Designing a minibinder for a Kre9/Knh1-like domain protein

The target is the yeast cell wall synthesis Kre9/Knh1-like N-terminal domain-containing protein from Agaricales.

Target sequence: MFLKSLTALALASFSAARIILQVPTNPVVGAETDINWSSDSASDPQSFTLFLLDANNLPFGLSANFGEVETSTGGTTVTIPSTVHEGQYVLRAVNSTSVDFVFATSPQFDITT

Starting binder: NEKKKEEYKKLLRDNLILIKQLFSREGVSKEYIREAVESFKKVAKEFQEEFGKEALRELIREFKEEFKGDPKEIHEVLEEVLKEFQ

Folding the sequences together gives this model.
């Protein structure tokens, strides 16, 4: 009985992506910024869309859409657009056609000017 | 400047596309959608403060044409911005 329940719960958990978004190093408005992630699960999507969100306006507060990236590359270089204000942010990896489906959220970090 | 204006236009369009996806999905809470709409309005207010009321009206008219076949809720958001920021 419990083994069947644990198996069902494990299957639900196993279907979750294991993308881990890293905090960018010293992100500055208007500057090129490297964004990196790890992906080590067969359940990970082959691509995802990368959002920058205002940490004080979650679950949304879209501050930048960096576009779709391939999971296997492990990173991308973006420019922080000038519409972004100094403040606190997270990165989010979302399903490109169902943007409310979240694969990962980074730790919170500061962006400066 | 013109670069910043284009970056704002992109951000506003990206927010509208996000809202459109939310209205098209079953099971998304109305509160979540409302908060996404409020985020769009916040950016629209920033655009107006930077570039003026006429620039915002012109941009909203462009969006109404671009999203012409989309759900009426998108057009309601655009109309709210026009009324609110007169």
């Amino acid at each position: 009985m419990f083994l069947k329940s644990l198996t069902a719960l494990a299957l639900a958990s196993f279907s979750a992506a294991r993308i881990i978004l890293q905090v960018p190093t010293n992100p500055v408005v208007g500057a090129e910024t490297d964004i990196n992630w790890s992906s080590d699960s067969a359940s990970d999507p082959q691509s995802f869309t990368l959002f920058l969100l205002d940490a004080n306006n979650l679950p949304f507060g879209l501050s930048a859409n960096f576009g779709e990236v391939e999971t296997s590359t492990g990173g991308t270089t973006v420019t922080i657009p000038s519409t972004v204000h100094e403040g606190q942010y997270v990165l989010r990896a979302v399903n490109s056609t169902s943007v409310d489906f979240v694969f990962a959220t980074s730790p919170q970090f500061d962006i400066t000017t | 400047n013109e670069k910043k204006k284009e970056e704002y236009k992109k951000l506003l369009r990206d927010n509208l596309i996000l809202i459109k996806q939310l209205f098209s999905r079953e099971g998304v809470s109305k509160e979540y959608i409302r908060e996404a709409v409020e985020s769009f309005k916040k950016v629209a207010k920033e655009f107006q403060e930077e570039f003026g009321k006429e620039a915002l009206r012109e941009l909203i008219r462009e969006f109404k044409e671009e999203f012409k076949g989309d759900p009426k809720e998108i057009h309601e958001v655009l109309e709210e911005v026009l009324k609110e920021f007169q």

Every structure described here, and every verdict on whether a change helps, harms or preserves binding, comes from computation rather than measurement.

What happens when the starting binder, our reference until a mutant surpasses it, receives E7D+Y32W+A36G? Predicted binding stays about the same, so the changes are dropped. On the binder's first helix, the shorter D7 keeps the hydrogen bonds to target S82 but loses touch with P81. On its second helix, W32 reaches beyond target P59 to F60 and D100, while G36, like the alanine, only grazes F60. A gain and a loss may cancel, or neither may matter much.

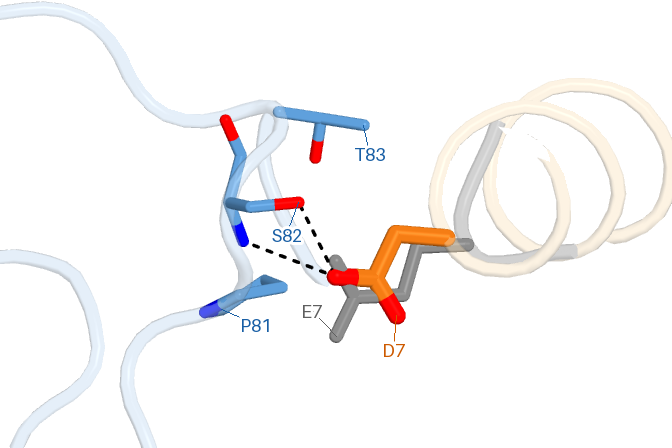
E7D beside target P81, S82 and T83, with the old side chain in gray, the new one in orange and target residues in blue. These views use one predicted model apiece and draw its polar contacts as dashes; the description keeps to bonds found in a majority of the models.

Does removing a charge from the first helix with D14Q matter? Affinity is expected to hold steady, and the reference stands. Both side chains rest against target N65. Elsewhere, binder Q21 and L22 gain contacts around target V99, while binder K10 and N15 lose theirs with target N65 and L62, respectively.

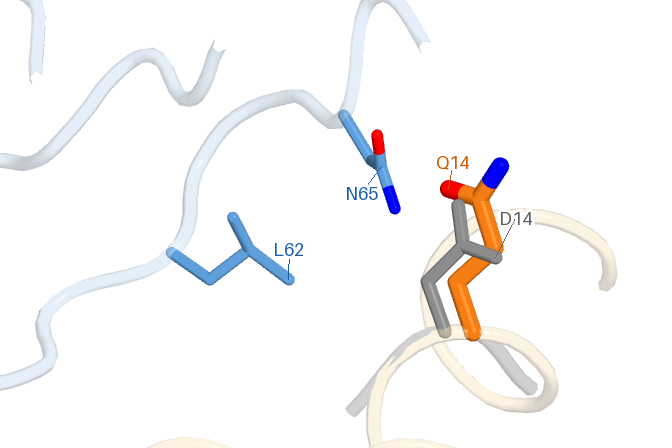
D14Q with target L62 and N65.

What about E46T, on the second helix? This change is predicted to diminish binding. Binder E46 lies against target H85 and hydrogen-bonds to it, whereas threonine finds no lasting partner, probably because it is too short. A new hydrogen bond from binder S39 to the backbone of target F60 apparently cannot make up the difference.

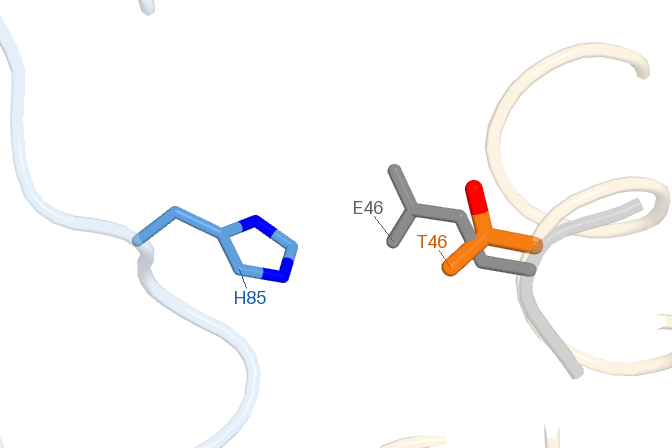
E46T with target H85.

How does Q21L+E35K+K45R fare? It is computed to be roughly neutral and is not kept. Binder L21 touches target V99 as the glutamine did, binder K35 largely withdraws from target F60, and binder position 45 has no stable contact with either side chain. The contact between binder E35 and target F60 thus seems dispensable, at least in this combination.

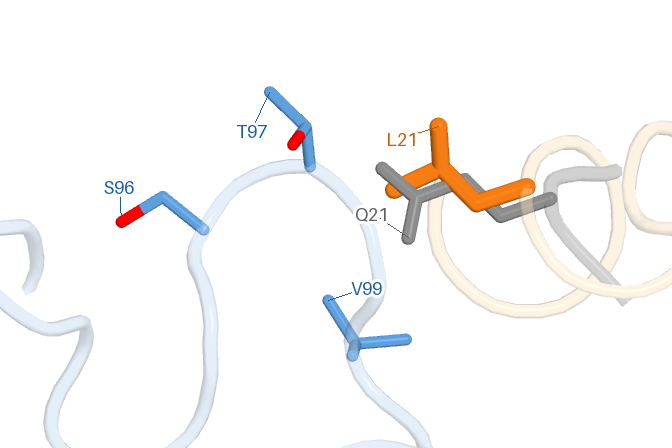
Q21L with target S96, T97 and V99.

What should we expect from L22F+S39N+E46N? The mutant is expected to reduce affinity. Binder F22 trades target D100 for the hydrophobic F60 and V99. Binder N39 leaves target F60, settles against G61, and hydrogen-bonds to N57 and the L62 backbone. Binder N46, however, loses the hydrogen bond to target H85. That echoes E46T and is a plausible cause, though the three changes cannot be separated.

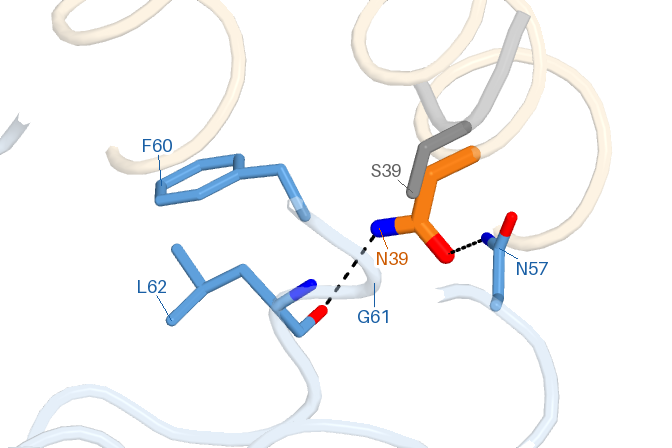
S39N with target N57, F60, G61 and L62.

What does R25W do in the loop between these helices? It is computed to be unfavorable. Binder R25 forms a salt bridge with target D100 and a hydrogen bond with S98. Tryptophan can touch and hydrogen-bond to D100, but it has no charge and gives up S98, and binder L22 also loses contact with target D100. The result suggests that this acidic site prefers a positive partner.

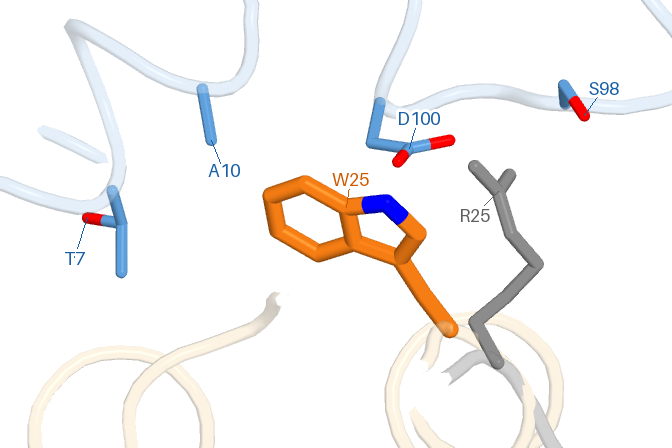
R25W with target residues including S98 and D100.

Back on the first helix, what comes of L11Q? Predicted binding falls. Binder L11 nestles against target L62 and S63. Glutamine stays against S63 and hydrogen-bonds to T83 and the L62 backbone, while binder E35 and S39 also gain contacts. A polar group must shed water to enter an interface, so the new bonds may not repay the loss of leucine's hydrophobic fit.

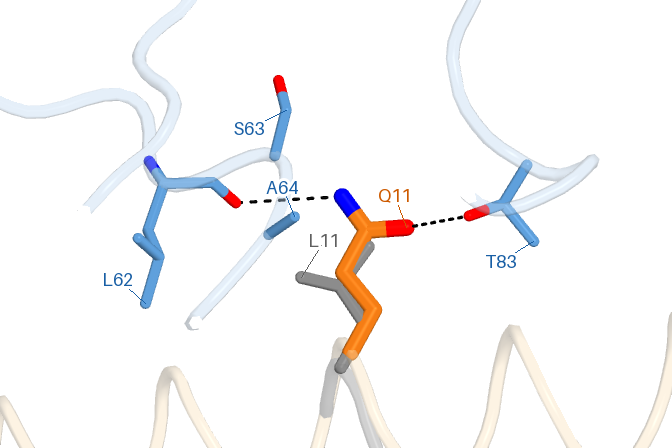
L11Q with target L62, S63, A64 and T83.

And if that helix receives K4Y+L11N+D14H? The combination is predicted to diminish binding sharply. In the reference, these binder positions meet target S82, L62 and S63, and N65, respectively. The mutant cannot be placed reliably on the target, so there are no new contacts to interpret. Another polar residue at binder position 11 is a reasonable suspect, but the other changes may contribute.

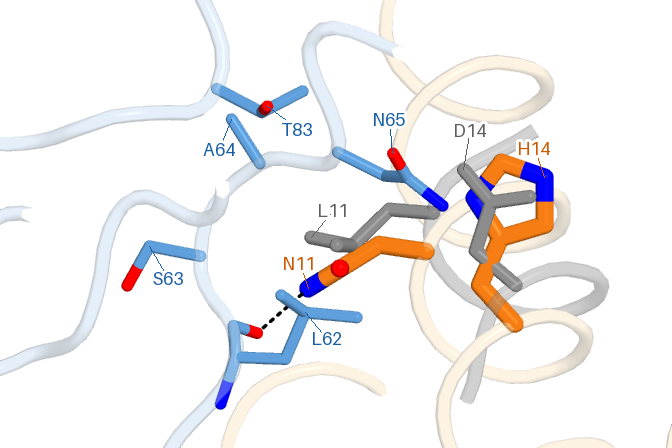
L11N and D14H with target L62, S63, A64, N65 and T83.

What is the effect of Y8R alone? A large drop in affinity is expected. Binder Y8, on the first helix, leans on target T83, and with arginine there the modelled complex has no trustworthy arrangement. The aromatic ring may help seat this end of the helix, or a positive charge may be unwelcome. The tyrosine's modest contact does not by itself explain so large an effect.

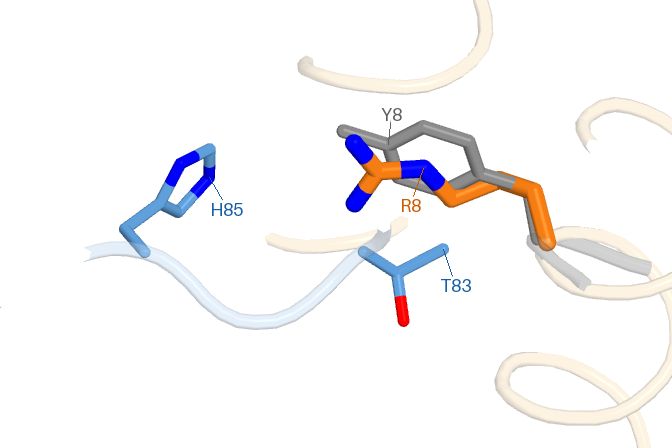
Y8R with target T83 and H85.

Where does L22R, near the end of the first helix, take us? It is predicted to boost binding, and this mutant becomes the reference. Leucine presented a hydrocarbon surface to the charged target residue D100, whereas arginine forms a salt bridge with it. Binder Y32 also gains a hydrogen bond to that aspartate. Charge complementarity is the likely reason, in agreement with R25W.

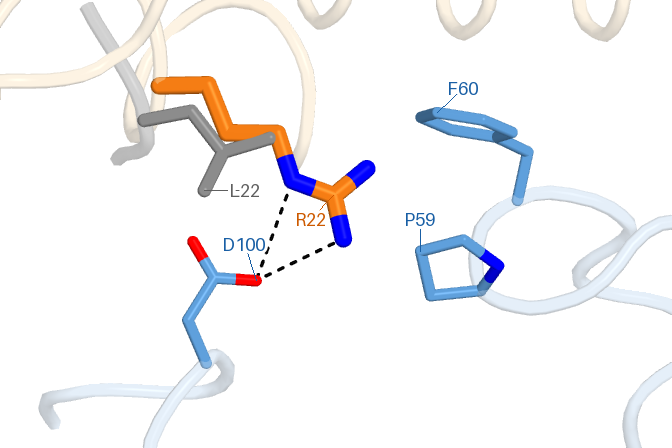
L22R with target P59, F60 and D100.

With R22 in the binder, how does Y8L+L11Y+A36L turn out? It is computed to be strongly unfavorable. Beforehand, binder Y8 contacts target T83, binder L11 contacts target S63, and binder A36 brushes target F60. Afterward, no dependable binding geometry emerges. Earlier mutants point to binder positions 8 and 11 as sensitive, although the added bulk at 36 could also play a part.

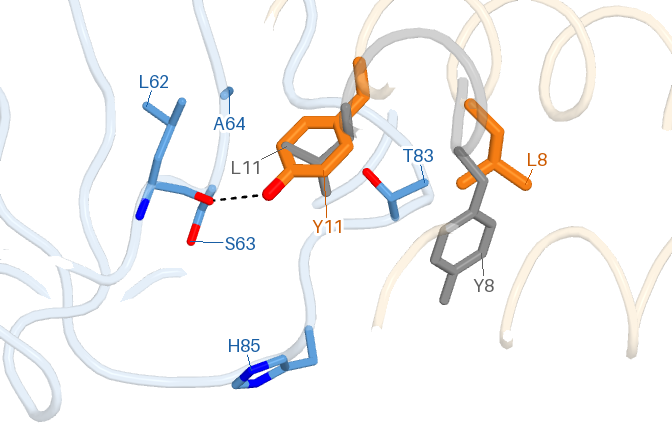
L11Y and Y8L with target L62, S63, A64, T83 and H85.

What would you predict for E2L+E7D+L18V, all on the first helix? Together they are expected to enhance affinity, and all three pass into the new reference. Binder position 2 makes no persistent contact before or after, and D7 preserves the glutamate's contacts with target P81 and S82. The smaller V18 lets go of target L62 but retains F51 and V99. Nearby, binder Q21 gains hydrogen bonds to the target backbone at S96 and V99, as does binder R22 at target P59. Valine may let the helix settle closer, but no mutant isolates its contribution.

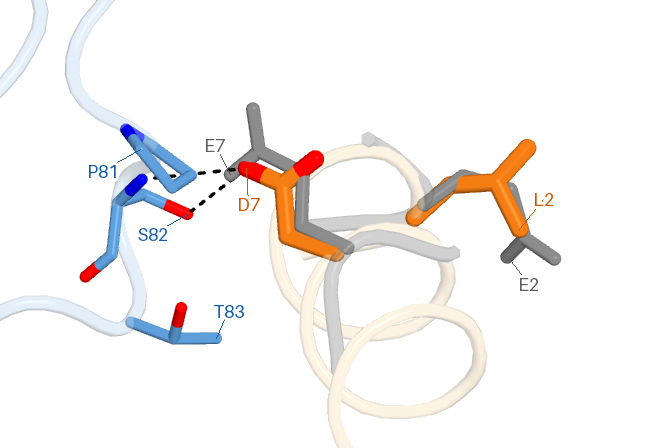
E7D and E2L, shown with target P81, S82 and T83.

Does A36E, on the second helix, make a difference? Predicted binding is essentially unchanged, so alanine stays. Glutamate maintains the contact with target F60 and adds a hydrogen bond to the backbone of target G61. The cost of drawing a charged group out of water may offset that bond.

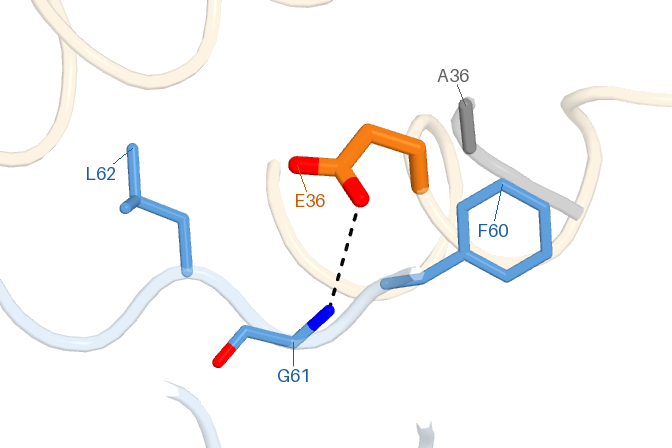
A36E with target F60, G61 and L62.

What about A36T at the same position? This change is computed to be favorable and joins the reference. Yet threonine only skims target F60, which alanine touched more fully, and binder R22 loses its own contact with that ring. The contacts do not explain the improvement.

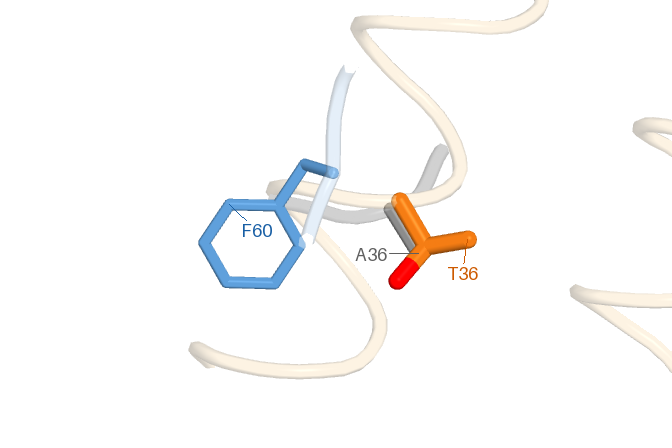
A36T with target F60.

How does this reference respond to D7H+V18I+R22H? Its expected affinity falls steeply. Binder H7 lies along target P81, S82 and T83 without aspartate's hydrogen bonds, while binder I18 keeps valine's partners, target F51 and V99. Binder H22, shorter than arginine and usually uncharged, touches target D100 without a salt bridge, and binder Y32 loses its hydrogen bond there. Contacts also shift at binder L11, N15 and R25, but the lost polar interactions at target S82 and D100 seem the likeliest causes.

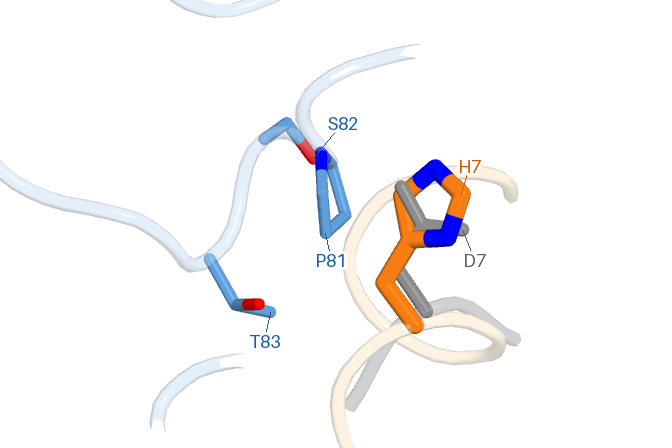
D7H with target P81, S82 and T83.

What happens with Q21M? The computed effect is about neutral, and glutamine is retained. Methionine still lies against target T97 and V99 but cannot make glutamine's hydrogen bonds to the backbone of S96 and V99. Binder L11 also slips away from target T83. As with the earlier leucine at binder position 21, reaching this surface may matter more than hydrogen-bonding to it.

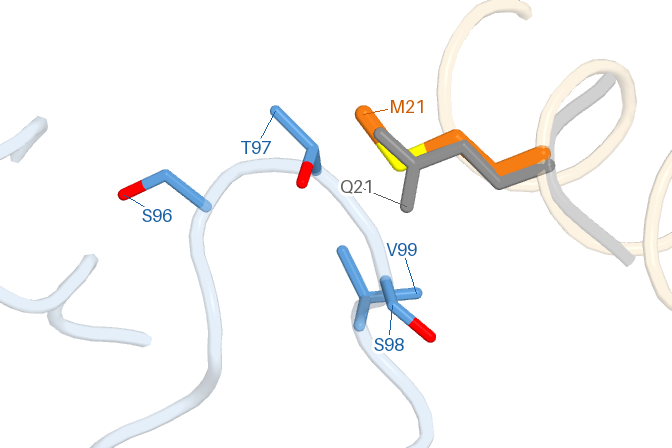
Q21M with target S96, T97, S98 and V99.

What follows from D7E+R22L+S39D? The mutant is predicted to diminish binding greatly. Binder E7 keeps the hydrogen bonds to target S82 and reaches P81, but binder L22 forfeits the salt bridge to target D100. Binder D39 still bonds to target N57, while exchanging serine's contacts with F60 for a hydrogen bond to the G61 backbone. Binder L11, V18 and R25 lose contacts too. Since L22R helped on its own, reversing it probably accounts for part of the decline.

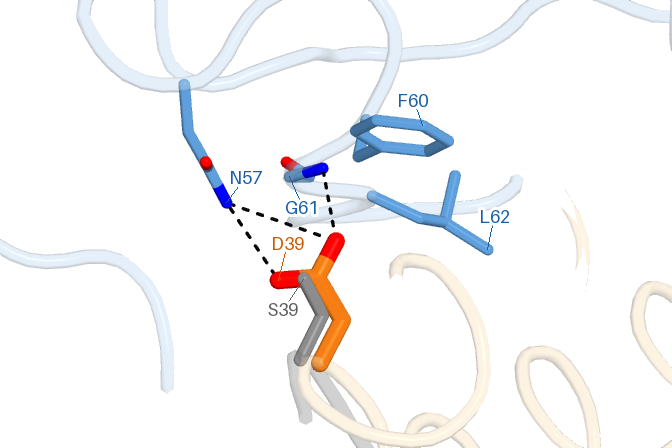
S39D with target N57, F60, G61 and L62.

Which way does L11E+Q21N+E35N go? It is expected to reduce affinity substantially. Binder E11 stays against target S63 and hydrogen-bonds to T83, but puts a charge where even glutamine was unfavorable. Binder N21, a carbon shorter than glutamine, loses its hold on target S96, T97 and V99. Binder N35 still meets target F60, while binder N15 parts from target L62. The changes at 11 and 21 are both plausible contributors.

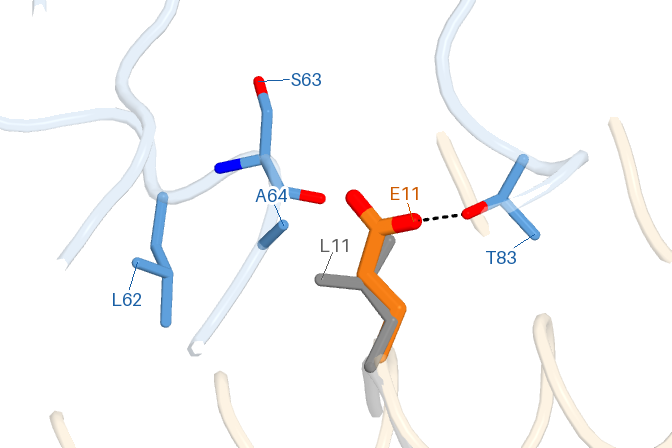
L11E with target L62, S63, A64 and T83.

What if V18L+R22L+T36A restores three starting residues? The result is computed to be highly unfavorable. Binder L18 still contacts target F51 and V99, and binder A36, like threonine, scarcely meets target F60. The clearest losses are at target D100, which no longer has its salt bridge to binder position 22 or its hydrogen bond to binder Y32. Binder Q21 also loses its bond to the backbone of target V99. This again suggests that the network around target D100 matters, though all three reversals may contribute.

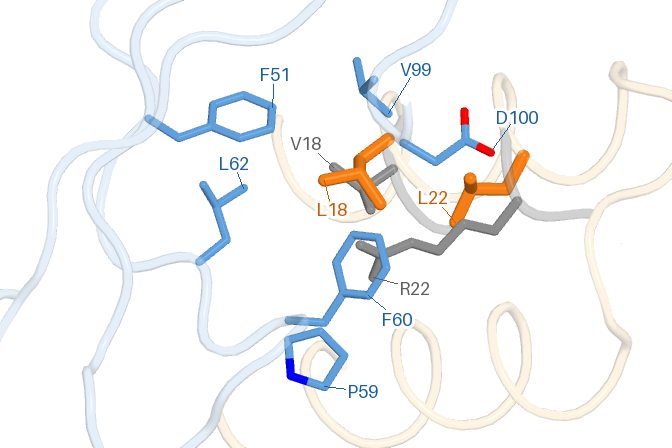
V18L and R22L with target F51, P59, F60, L62, V99 and D100.

The best design overall carries E2L+E7D+L18V+L22R+A36T. It is predicted to bind far better than the starting binder, and its interface is modelled with confidence.

Final binder: NLKKKEDYKKLLRDNLIVIKQRFSREGVSKEYIRETVESFKKVAKEFQEEFGKEALRELIREFKEEFKGDPKEIHEVLEEVLKEFQ

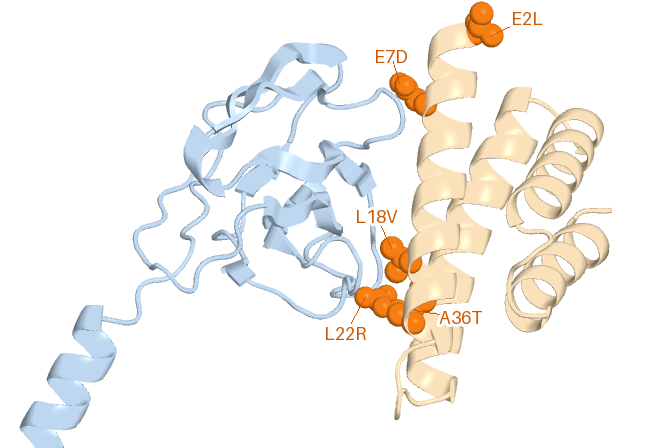
The final complex, with the target in pale blue, the binder in pale orange and the side chains that differ from the start as orange spheres.

What, then, does this target want from a binder? The predictions favor positive charge around target D100, supplied by arginines at binder positions 22 and 25 and supported by a hydrogen bond from Y32. They also favor keeping binder Y8 against target T83, the hydrophobic binder L11 against target S63 and T83, and a glutamate at binder position 46 to reach target H85. Threonine is favored at binder position 36, for reasons the contacts leave unclear.

With less direct support, they favor an acidic residue at binder position 7 to hydrogen-bond to target S82, a compact hydrophobic residue at 18 against target F51 and V99, and a side chain at 21 long enough to reach target V99. Serine remains the safest choice at binder position 39, beside target N57 and F60, although its replacements appear only alongside other changes.

The predictions argue against polar or charged residues at binder position 11, arginine at 8, shorter side chains at 46, and loss of the positive charge at 22 or 25. They also caution against judging a change by its new hydrogen bonds, since several mutants gain them with no improvement in predicted binding.